# Editing a minibinder against a YbaK domain protein

The target is a YbaK/aminoacyl-tRNA synthetase-associated domain-containing protein from Actinomycetes.

Target sequence: MENPSRTPPPLPPAAALLAAVGVEFVVHRHVEIRTEADIRERTGFTPENIKNSLRTMAFTAGHETLALAAIPGLERLRYGRLAAALGVSRSALKPADEAGLARLGMECGGVSPVCGDPSVTVVFDAAVLRMGRVLFGSGRPDSTVEADAAELIRIVPGAIVTDITST

Starting binder: MRVEVIIYPRTEDRVQVYLRIYNDDGEIVLEFVFTRDPRDEDDLRRVLREKLREVLRRHGLEELIDRMFEALDEALERRRFRSR

The two are predicted to dock like this:
């Protein structure tokens, strides 16, 4: 019914939010990411692209509260530090399941740090501020968004920026 | 590979510019999207010169930059004609 040449294609959720606030971005379209290995092997991204990526993980944090943690893609999350940032015990953090991702408007393989719902707490690792342009999840497994990390953090309501990696 | 530029109106003083790259199968592989005032066409070209070129370089597509400028100029010309 729509005329694709006169109407831009729908944007994945993260890109739509960036567009609404006027942040520039790139959308990369690729095969569905089902595993972390798919990122390295099936997207066409170079090792340098992946070095400048964010890994975003979704959690429930007690009492059905949803949270997102975004860290540099080559780093490992420190669960205790994330729990402290969220004001919960470490045992209260549980990985979000498909229902939790659906509440975020996201699918597995596409978890994004770009979330406009102020009831969702988003925590960025402090190092993310210095990464410049980064790749991150779009909300969908078959696309990846690229934008400036500082702009990304700026537009997320109530974003917490703190050290949640490194030993 | 093919390039396309779409200028999509969002508000009375803002357009979104979509710059697309298609593979040989006709599927979009990359979209660069930004929002600007369309009355300042030099600023639109500045975005391509200062930002798109770097994006294309980082992804091995810098040969497309001249075609992107041409596509932008064509899209701007079509927009100017329609607004008369």
């Amino acid at each position: 019914m729509e005329n694709p040449s006169r109407t831009p294609p729908p944007l994945p959720p993260a890109a739509a939010l960036l567009a609404a606030v006027g942040v520039e971005f790139v959308v990369h379209r690729h095969v569905e990411i089902r595993t972390e290995a798919d990122i390295r092997e099936r997207t066409g991204f170079t090792p340098e692209n992946i070095k400048n990526s964010l890994r975003t993980m979704a959690f429930t944090a007690g009492h059905e509260t949803l949270a997102l943690a975004a860290i540099p893609g080559l780093e490992r999350l420190r669960y205790g530090r994330l729990a402290a940032a969220l004001g919960v015990s470490r045992s209260a953090l549980k990985p979000a399941d498909e229902a939790g991702l659906a509440r975020l408007g996201m699918e597995c393989g596409g978890v994004s740090p770009v979330c406009g719902d102020p009831s969702v707490t988003v925590v960025f690792d402090a190092a993310v501020l210095r990464m410049g342009r980064v790749l991150f999840g779009s909300g969908r497994p078959d696309s990846t968004v690229e934008a400036d990390a500082a702009e990304l953090i700026r537009i997320v309501p109530g974003a917490i920026v703190t050290d949640i990696t490194s030993t | 590979m093919r390039v396309e530029v779409i200028i999509y109106p969002r508000t009375e003083d803002r357009v979104q510019v979509y710059l697309r790259i298609y593979n040989d199968d006709g599927e979009i592989v990359l979209e660069f999207v930004f929002t600007r005032d369309p009355r300042d066409e030099d600023d639109l070209r500045r975005v391509l010169r200062e930002k798109l070129r770097e994006v294309l370089r980082r992804h091995g597509l810098e040969e497309l930059i001249d075609r992107m400028f041409e596509a932008l100029d064509e899209a701007l010309e079509r927009r100017r004609f329609r607004s008369r």

Every structure and binding effect we discuss is a computed prediction, and none has been measured.

1. We begin with R53D, a charge reversal in the binder's first helix, where R53 has no lasting contact with the target. This variant should bind less avidly than the current lead, our starting design. D53 makes no contact either, but binder L30 leaves target H28, and binder H59 loses its hydrogen bond to target E146. The effect is presumably indirect, perhaps through the way this helix sits.

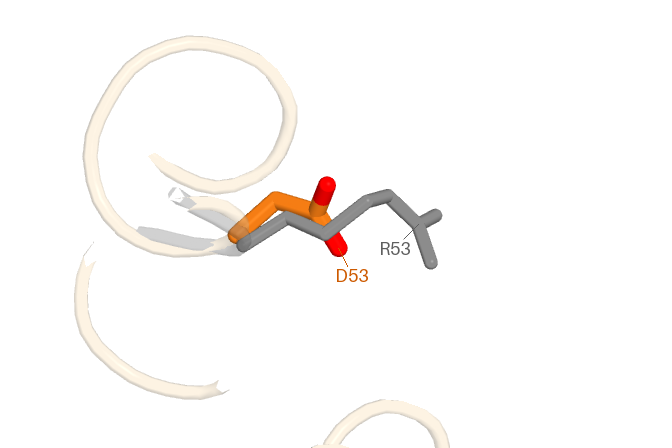
The R53D site, with no target residue near enough to draw; close-ups show old side chains in gray, new ones in orange and target residues in blue. Dashes in these pictures mark polar contacts in a single prediction; the text follows the consensus of the predictions, so the two can differ.

2. The binder is changed by E31W and F32N, both in its third strand. E31 pairs backbone to backbone with target V27 and forms a salt bridge with target R29, while F32 rests against target E24 and V26. What follows for predicted binding is severe impairment. The binder docks differently: W31 lies against target A19, G22, V23 and F25, its backbone now pairing with F25, and N32 touches only E24. The strand seems to have slipped out of register, though we cannot say which edit moves it.

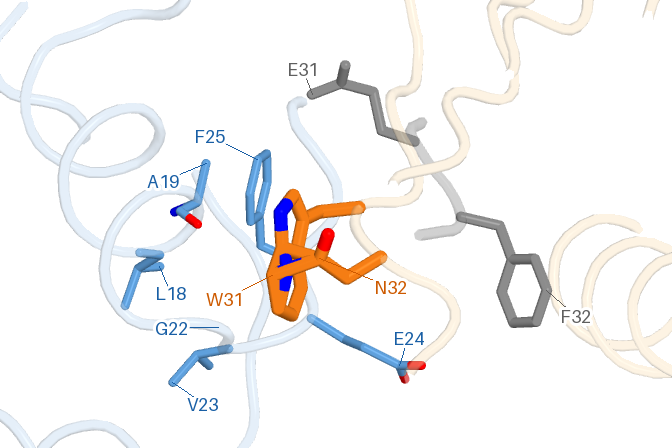
E31W and F32N, with target L18, A19 and G22 through F25.

3. Consider E31P alone, replacing the glutamate that pairs with target V27 and bridges to target R29. Relative to the current lead, predicted affinity is sharply lowered, and no reliable docked structure emerges. Proline has no backbone NH to donate, fits poorly within a strand and carries no charge, so it probably undoes the pairing and the salt bridge together.

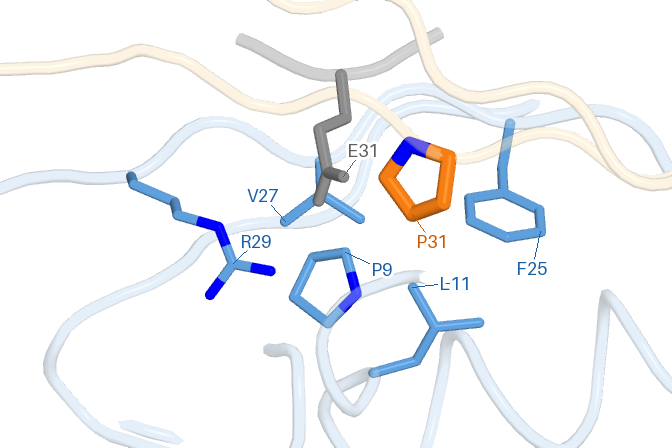
E31P, with target P9, L11, F25, V27 and R29.

4. Back in the first helix, we have V55R with H59F. V55 lies against target V26, and H59 touches target H28 and hydrogen-bonds to target E146. This variant should bind far less avidly than the current lead. Its position on the target is too uncertain to read contacts from. Arginine brings bulk and charge to a small nonpolar contact, and phenylalanine cannot make histidine's hydrogen bond; either could be responsible.

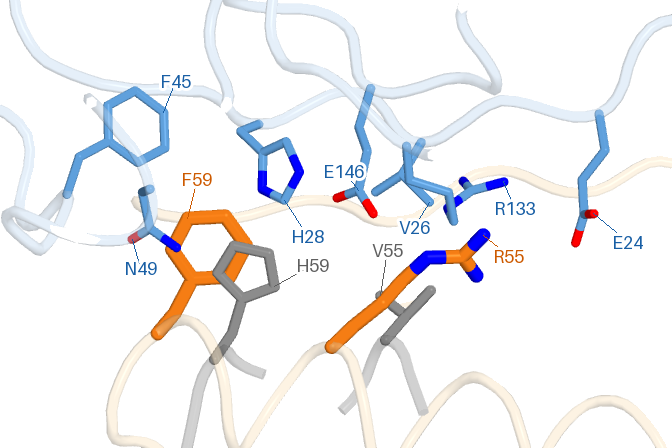
V55R and H59F, with target residues including V26, H28, R133 and E146.

5. The next edits are Q16L and R58L. Q16, in the second strand, hydrogen-bonds to the backbone of target A19. R58, in the first helix, forms a salt bridge with target E146 while sitting near the like charge of target R133. What follows in the prediction is a heavy loss of binding, with no dependable placement of the binder. Leucine can supply neither polar interaction, which plausibly outweighs any relief from repulsion.

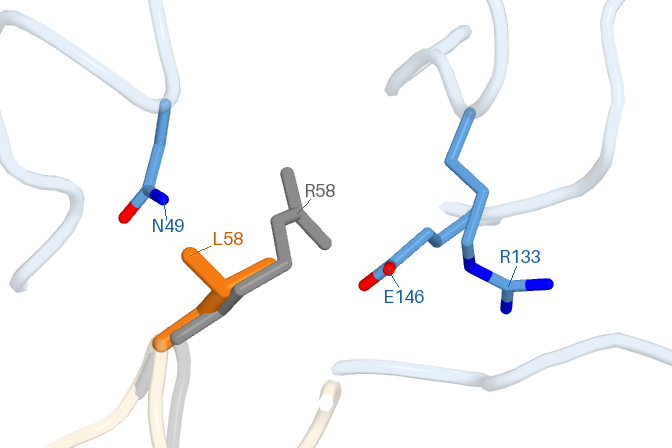
R58L, with target N49, R133 and E146.

6. Consider Q16D with E31N, changing the residue that reaches target A19 and the one that engages target V27 and R29. Computed affinity falls far below that of the current lead, and the model cannot settle on a complex. Aspartate has no side-chain donor to offer a backbone carbonyl, and asparagine has no charge for a salt bridge. Both are possible causes, and this variant does not separate them.

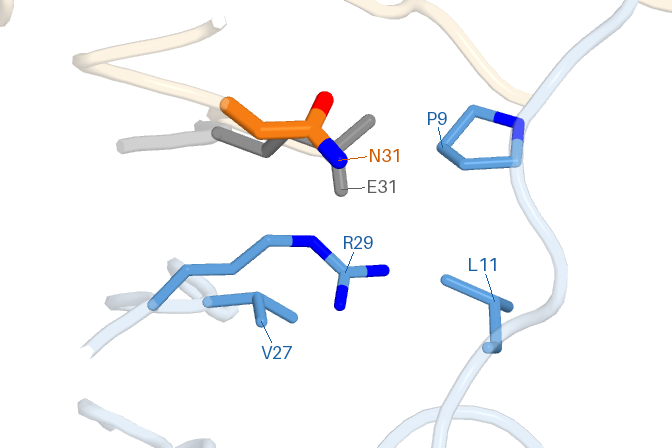
E31N, with target P9, L11, V27 and R29.

7. Now R67D reverses a charge in the second helix, where R67 has no lasting target contact. This variant should bind more avidly, and it becomes the current lead. D67 also stays clear of the target, but the interface rearranges. Binder R20 now touches target P8, binder F32 reaches target F25, and binder R58 lies against target R133. Meanwhile binder Q16 gives up its bond to target A19, and binder L30 and K51 stop packing against target H28 and E24, respectively. The contacts do not explain how such a remote edit helps.

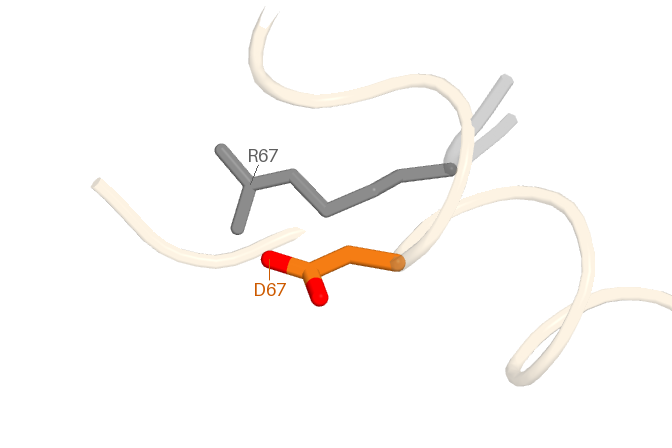
The R67D site, with no target residue near enough to draw.

8. With R67D carried forward, the binder is changed by V29I. V29, in the third strand, pairs through its backbone with target R29. What follows for predicted binding is severe impairment. I29 keeps the pairing, although binder F32 loses touch with target F25. The added methyl group may disturb how the strand lies, but the contacts hardly account for so large a drop.

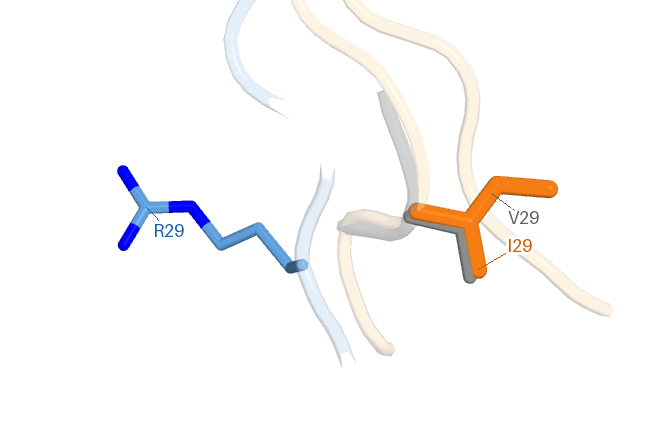
V29I, with target R29.

9. Consider V29Y, at that same backbone partner of target R29. Relative to the current lead, predicted affinity is lowered. Y29 preserves the backbone bond, and its ring finds no new partner. Tyrosine is larger than isoleucine yet costs less, so size alone cannot explain this position.

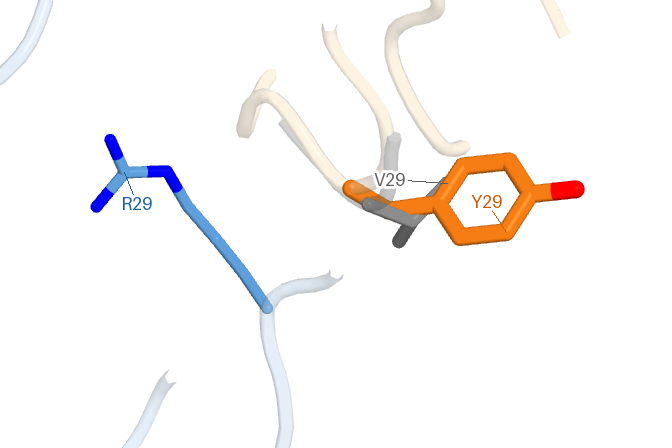
V29Y, with target R29.

10. Here V29A comes with R58D. V29 pairs with target R29, and R58 lies against target R133 despite their shared positive charge. This variant should bind less avidly than the current lead. A29 holds the pairing, and D58 turns the repulsion into a salt bridge with R133. That looks attractive, but aspartate is short and would be repelled by nearby target E146, which may offset the gain. The alanine could also contribute.

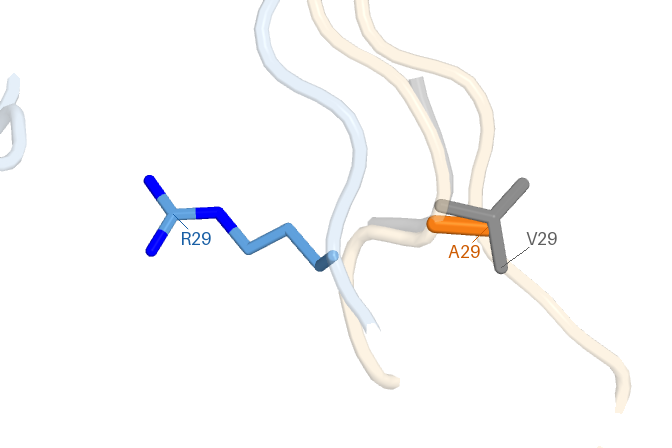
V29A, with target R29.

11. The binder is changed by T35Q, further along the third strand, where T35 only grazes target G22. What follows for predicted binding is enhancement, and this variant becomes the current lead. Q35 hydrogen-bonds to the backbone of target A19, the helix residue that binder Q16 originally reached. Glutamine's longer, amide-tipped side chain probably spans a gap that threonine cannot.

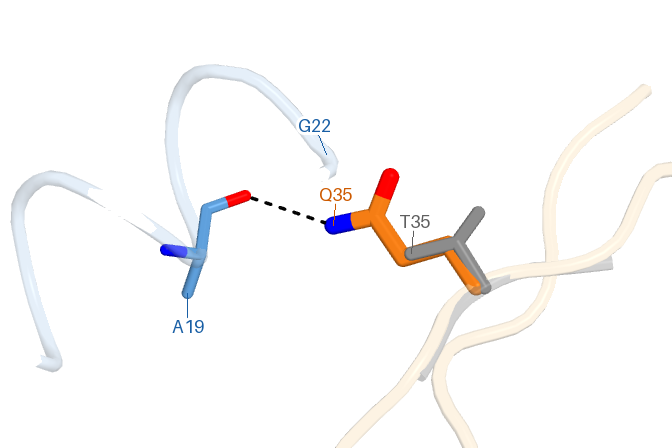
T35Q, with target A19 and G22.

12. Consider R20P, on a binder now carrying R67D and T35Q. R20 sits in the second strand and, in this lead, leans on target P9. Predicted affinity is greatly lowered. P20 has no lasting target contact, binder I28 and R58 come away from target R29 and R133, and binder K51 loses its salt bridge to target E24. New packing of binder V55 on target V26 and binder H59 on target H28 does not compensate. Such scattered changes suggest that proline distorts the binder's own sheet.

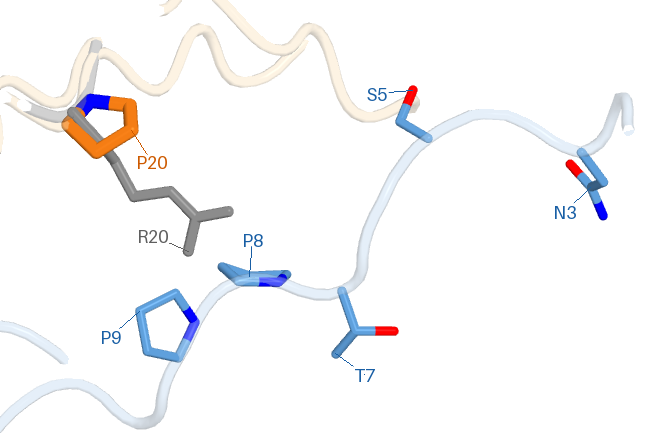
R20P, with target N3, S5, T7, P8 and P9.

13. Next is L30F, in the third strand, where L30 nestles against target V26. This variant should bind far less avidly than the current lead. F30 touches both V26 and target H28, but the binder shifts, pulling its F32 off target F25 and its R58 off target R133. The ring is probably too bulky here, gaining a local contact at the expense of the wider fit.

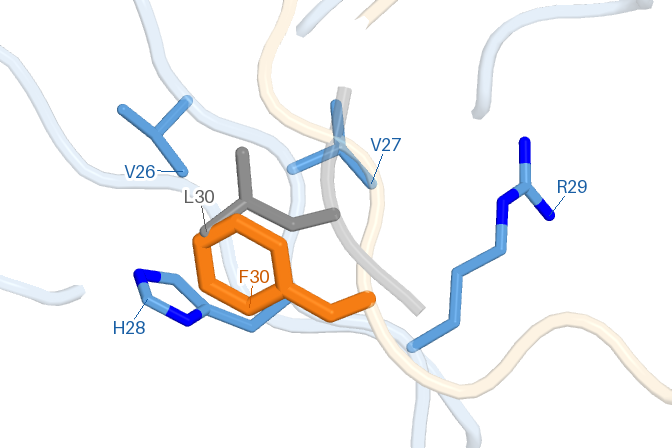
L30F, with target V26, V27, H28 and R29.

14. The binder is changed by I28L and L48A. I28, in the loop before the third strand, rests on target R29, while L48, in the first helix, has no lasting target contact. What follows for predicted binding is enhancement, so both edits enter the current lead. L28 keeps R29 and also reaches target P9, A48 makes no contact, and binder F34 leaves target E24. Leucine's different branching may fit better between the proline and the arginine, but an indirect benefit from L48A is also possible.

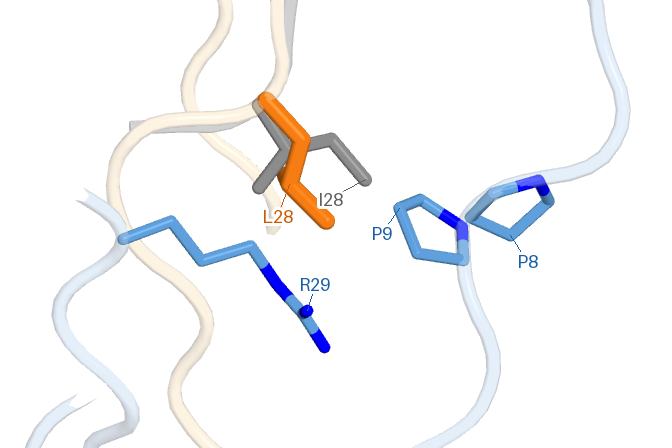
I28L, with target P8, P9 and R29.

15. Consider L28F with E31D. L28 touches target P9 and R29, and E31 pairs with target V27 and bridges to R29. Relative to the current lead, predicted affinity is lowered. F28 keeps P9 but loses R29, whereas D31 retains both of glutamate's interactions. The lost packing is the visible suspect, though the shorter acid might also strain the salt bridge.

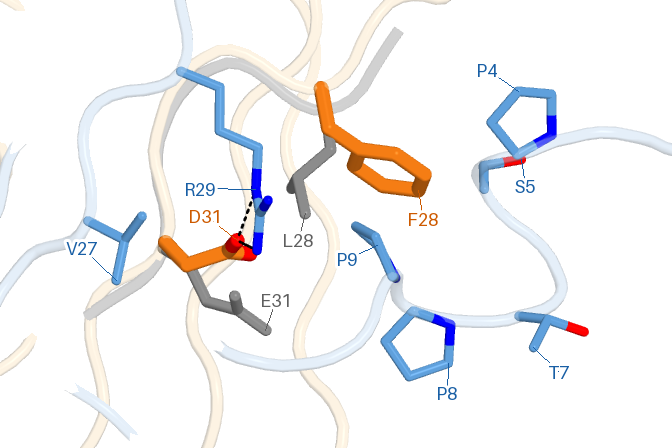
L28F and E31D, with target residues including P8, P9, V27 and R29.

16. Now V29A is combined with F32Y. V29 pairs with target R29, and F32 lies across target E24, F25 and V26. This variant should bind about as avidly as the current lead, which we keep. A29 maintains the backbone bond, and Y32 preserves the ring's packing while adding a hydrogen bond to E24. Both edits may be neutral, or a gain from one may cancel a loss from the other.

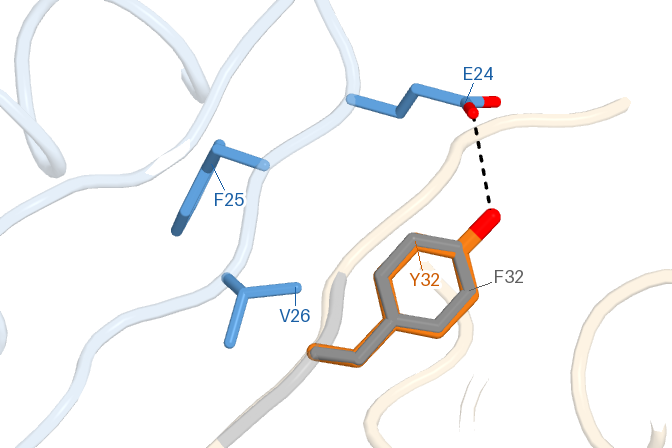
F32Y, with target E24, F25 and V26.

17. The binder is changed by L28E, replacing the leucine that touches target P9 and R29. What follows for predicted binding is impairment. E28 stays against R29 and forms a salt bridge with it, but loses P9. Nearby, binder Y8 and Y18 pick up target P8, while binder R20 moves from P8 to target P9. Binder E31 already offers R29 a negative charge, so another may be worth less than leucine's nonpolar fit.

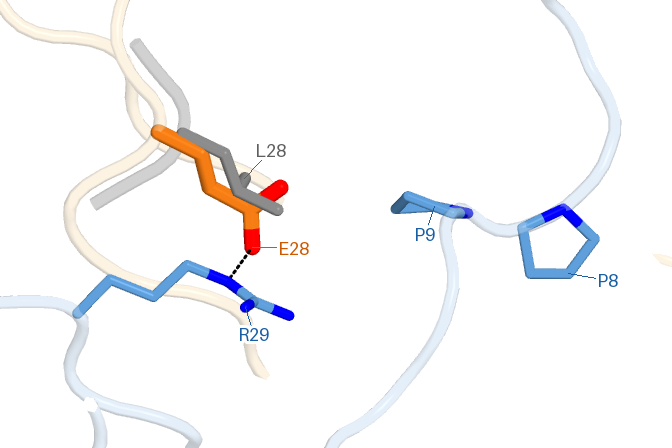
L28E, with target P8, P9 and R29.

The best design overall is variant 14, which carries I28L, T35Q, L48A and R67D. Its interface is modelled with confidence, and it is predicted to bind far better than the starting design.

Final binder: MRVEVIIYPRTEDRVQVYLRIYNDDGELVLEFVFQRDPRDEDDLRRVAREKLREVLRRHGLEELIDDMFEALDEALERRRFRSR

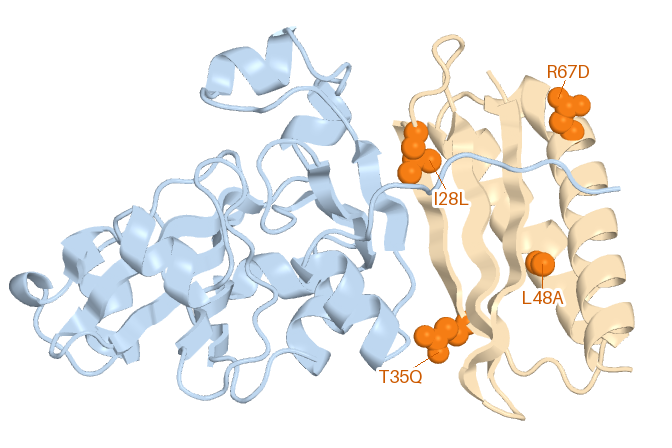
The whole final complex, with the target in pale blue, the binder in pale orange and the side chains that differ from the start as orange spheres.

So what does this target want? The predictions favor a binder strand paired along its own, with binder V29, E31 and V33 bonded through their backbones to target R29, V27 and F25. On that strand they favor valine at 29, leucine at 30 against target V26, glutamate at 31 for target R29, and an aromatic ring at 32 across target E24 to V26. At either end, they favor leucine at 28, touching both target P9 and R29, and glutamine at 35, reaching the backbone of target A19.

Around this core, the favored design keeps binder R20 against target P8, binder K51 bridging to target E24, and binder R58 and H59 engaging target E146. The predictions argue against proline at binder positions 20 and 31, larger side chains at 29 and 30, and trading packing for charge at 28. An added salt bridge or contact does not guarantee better predicted binding, and even remote charge reversals need checking individually, since aspartate is favored at binder position 67 and disfavored at 53.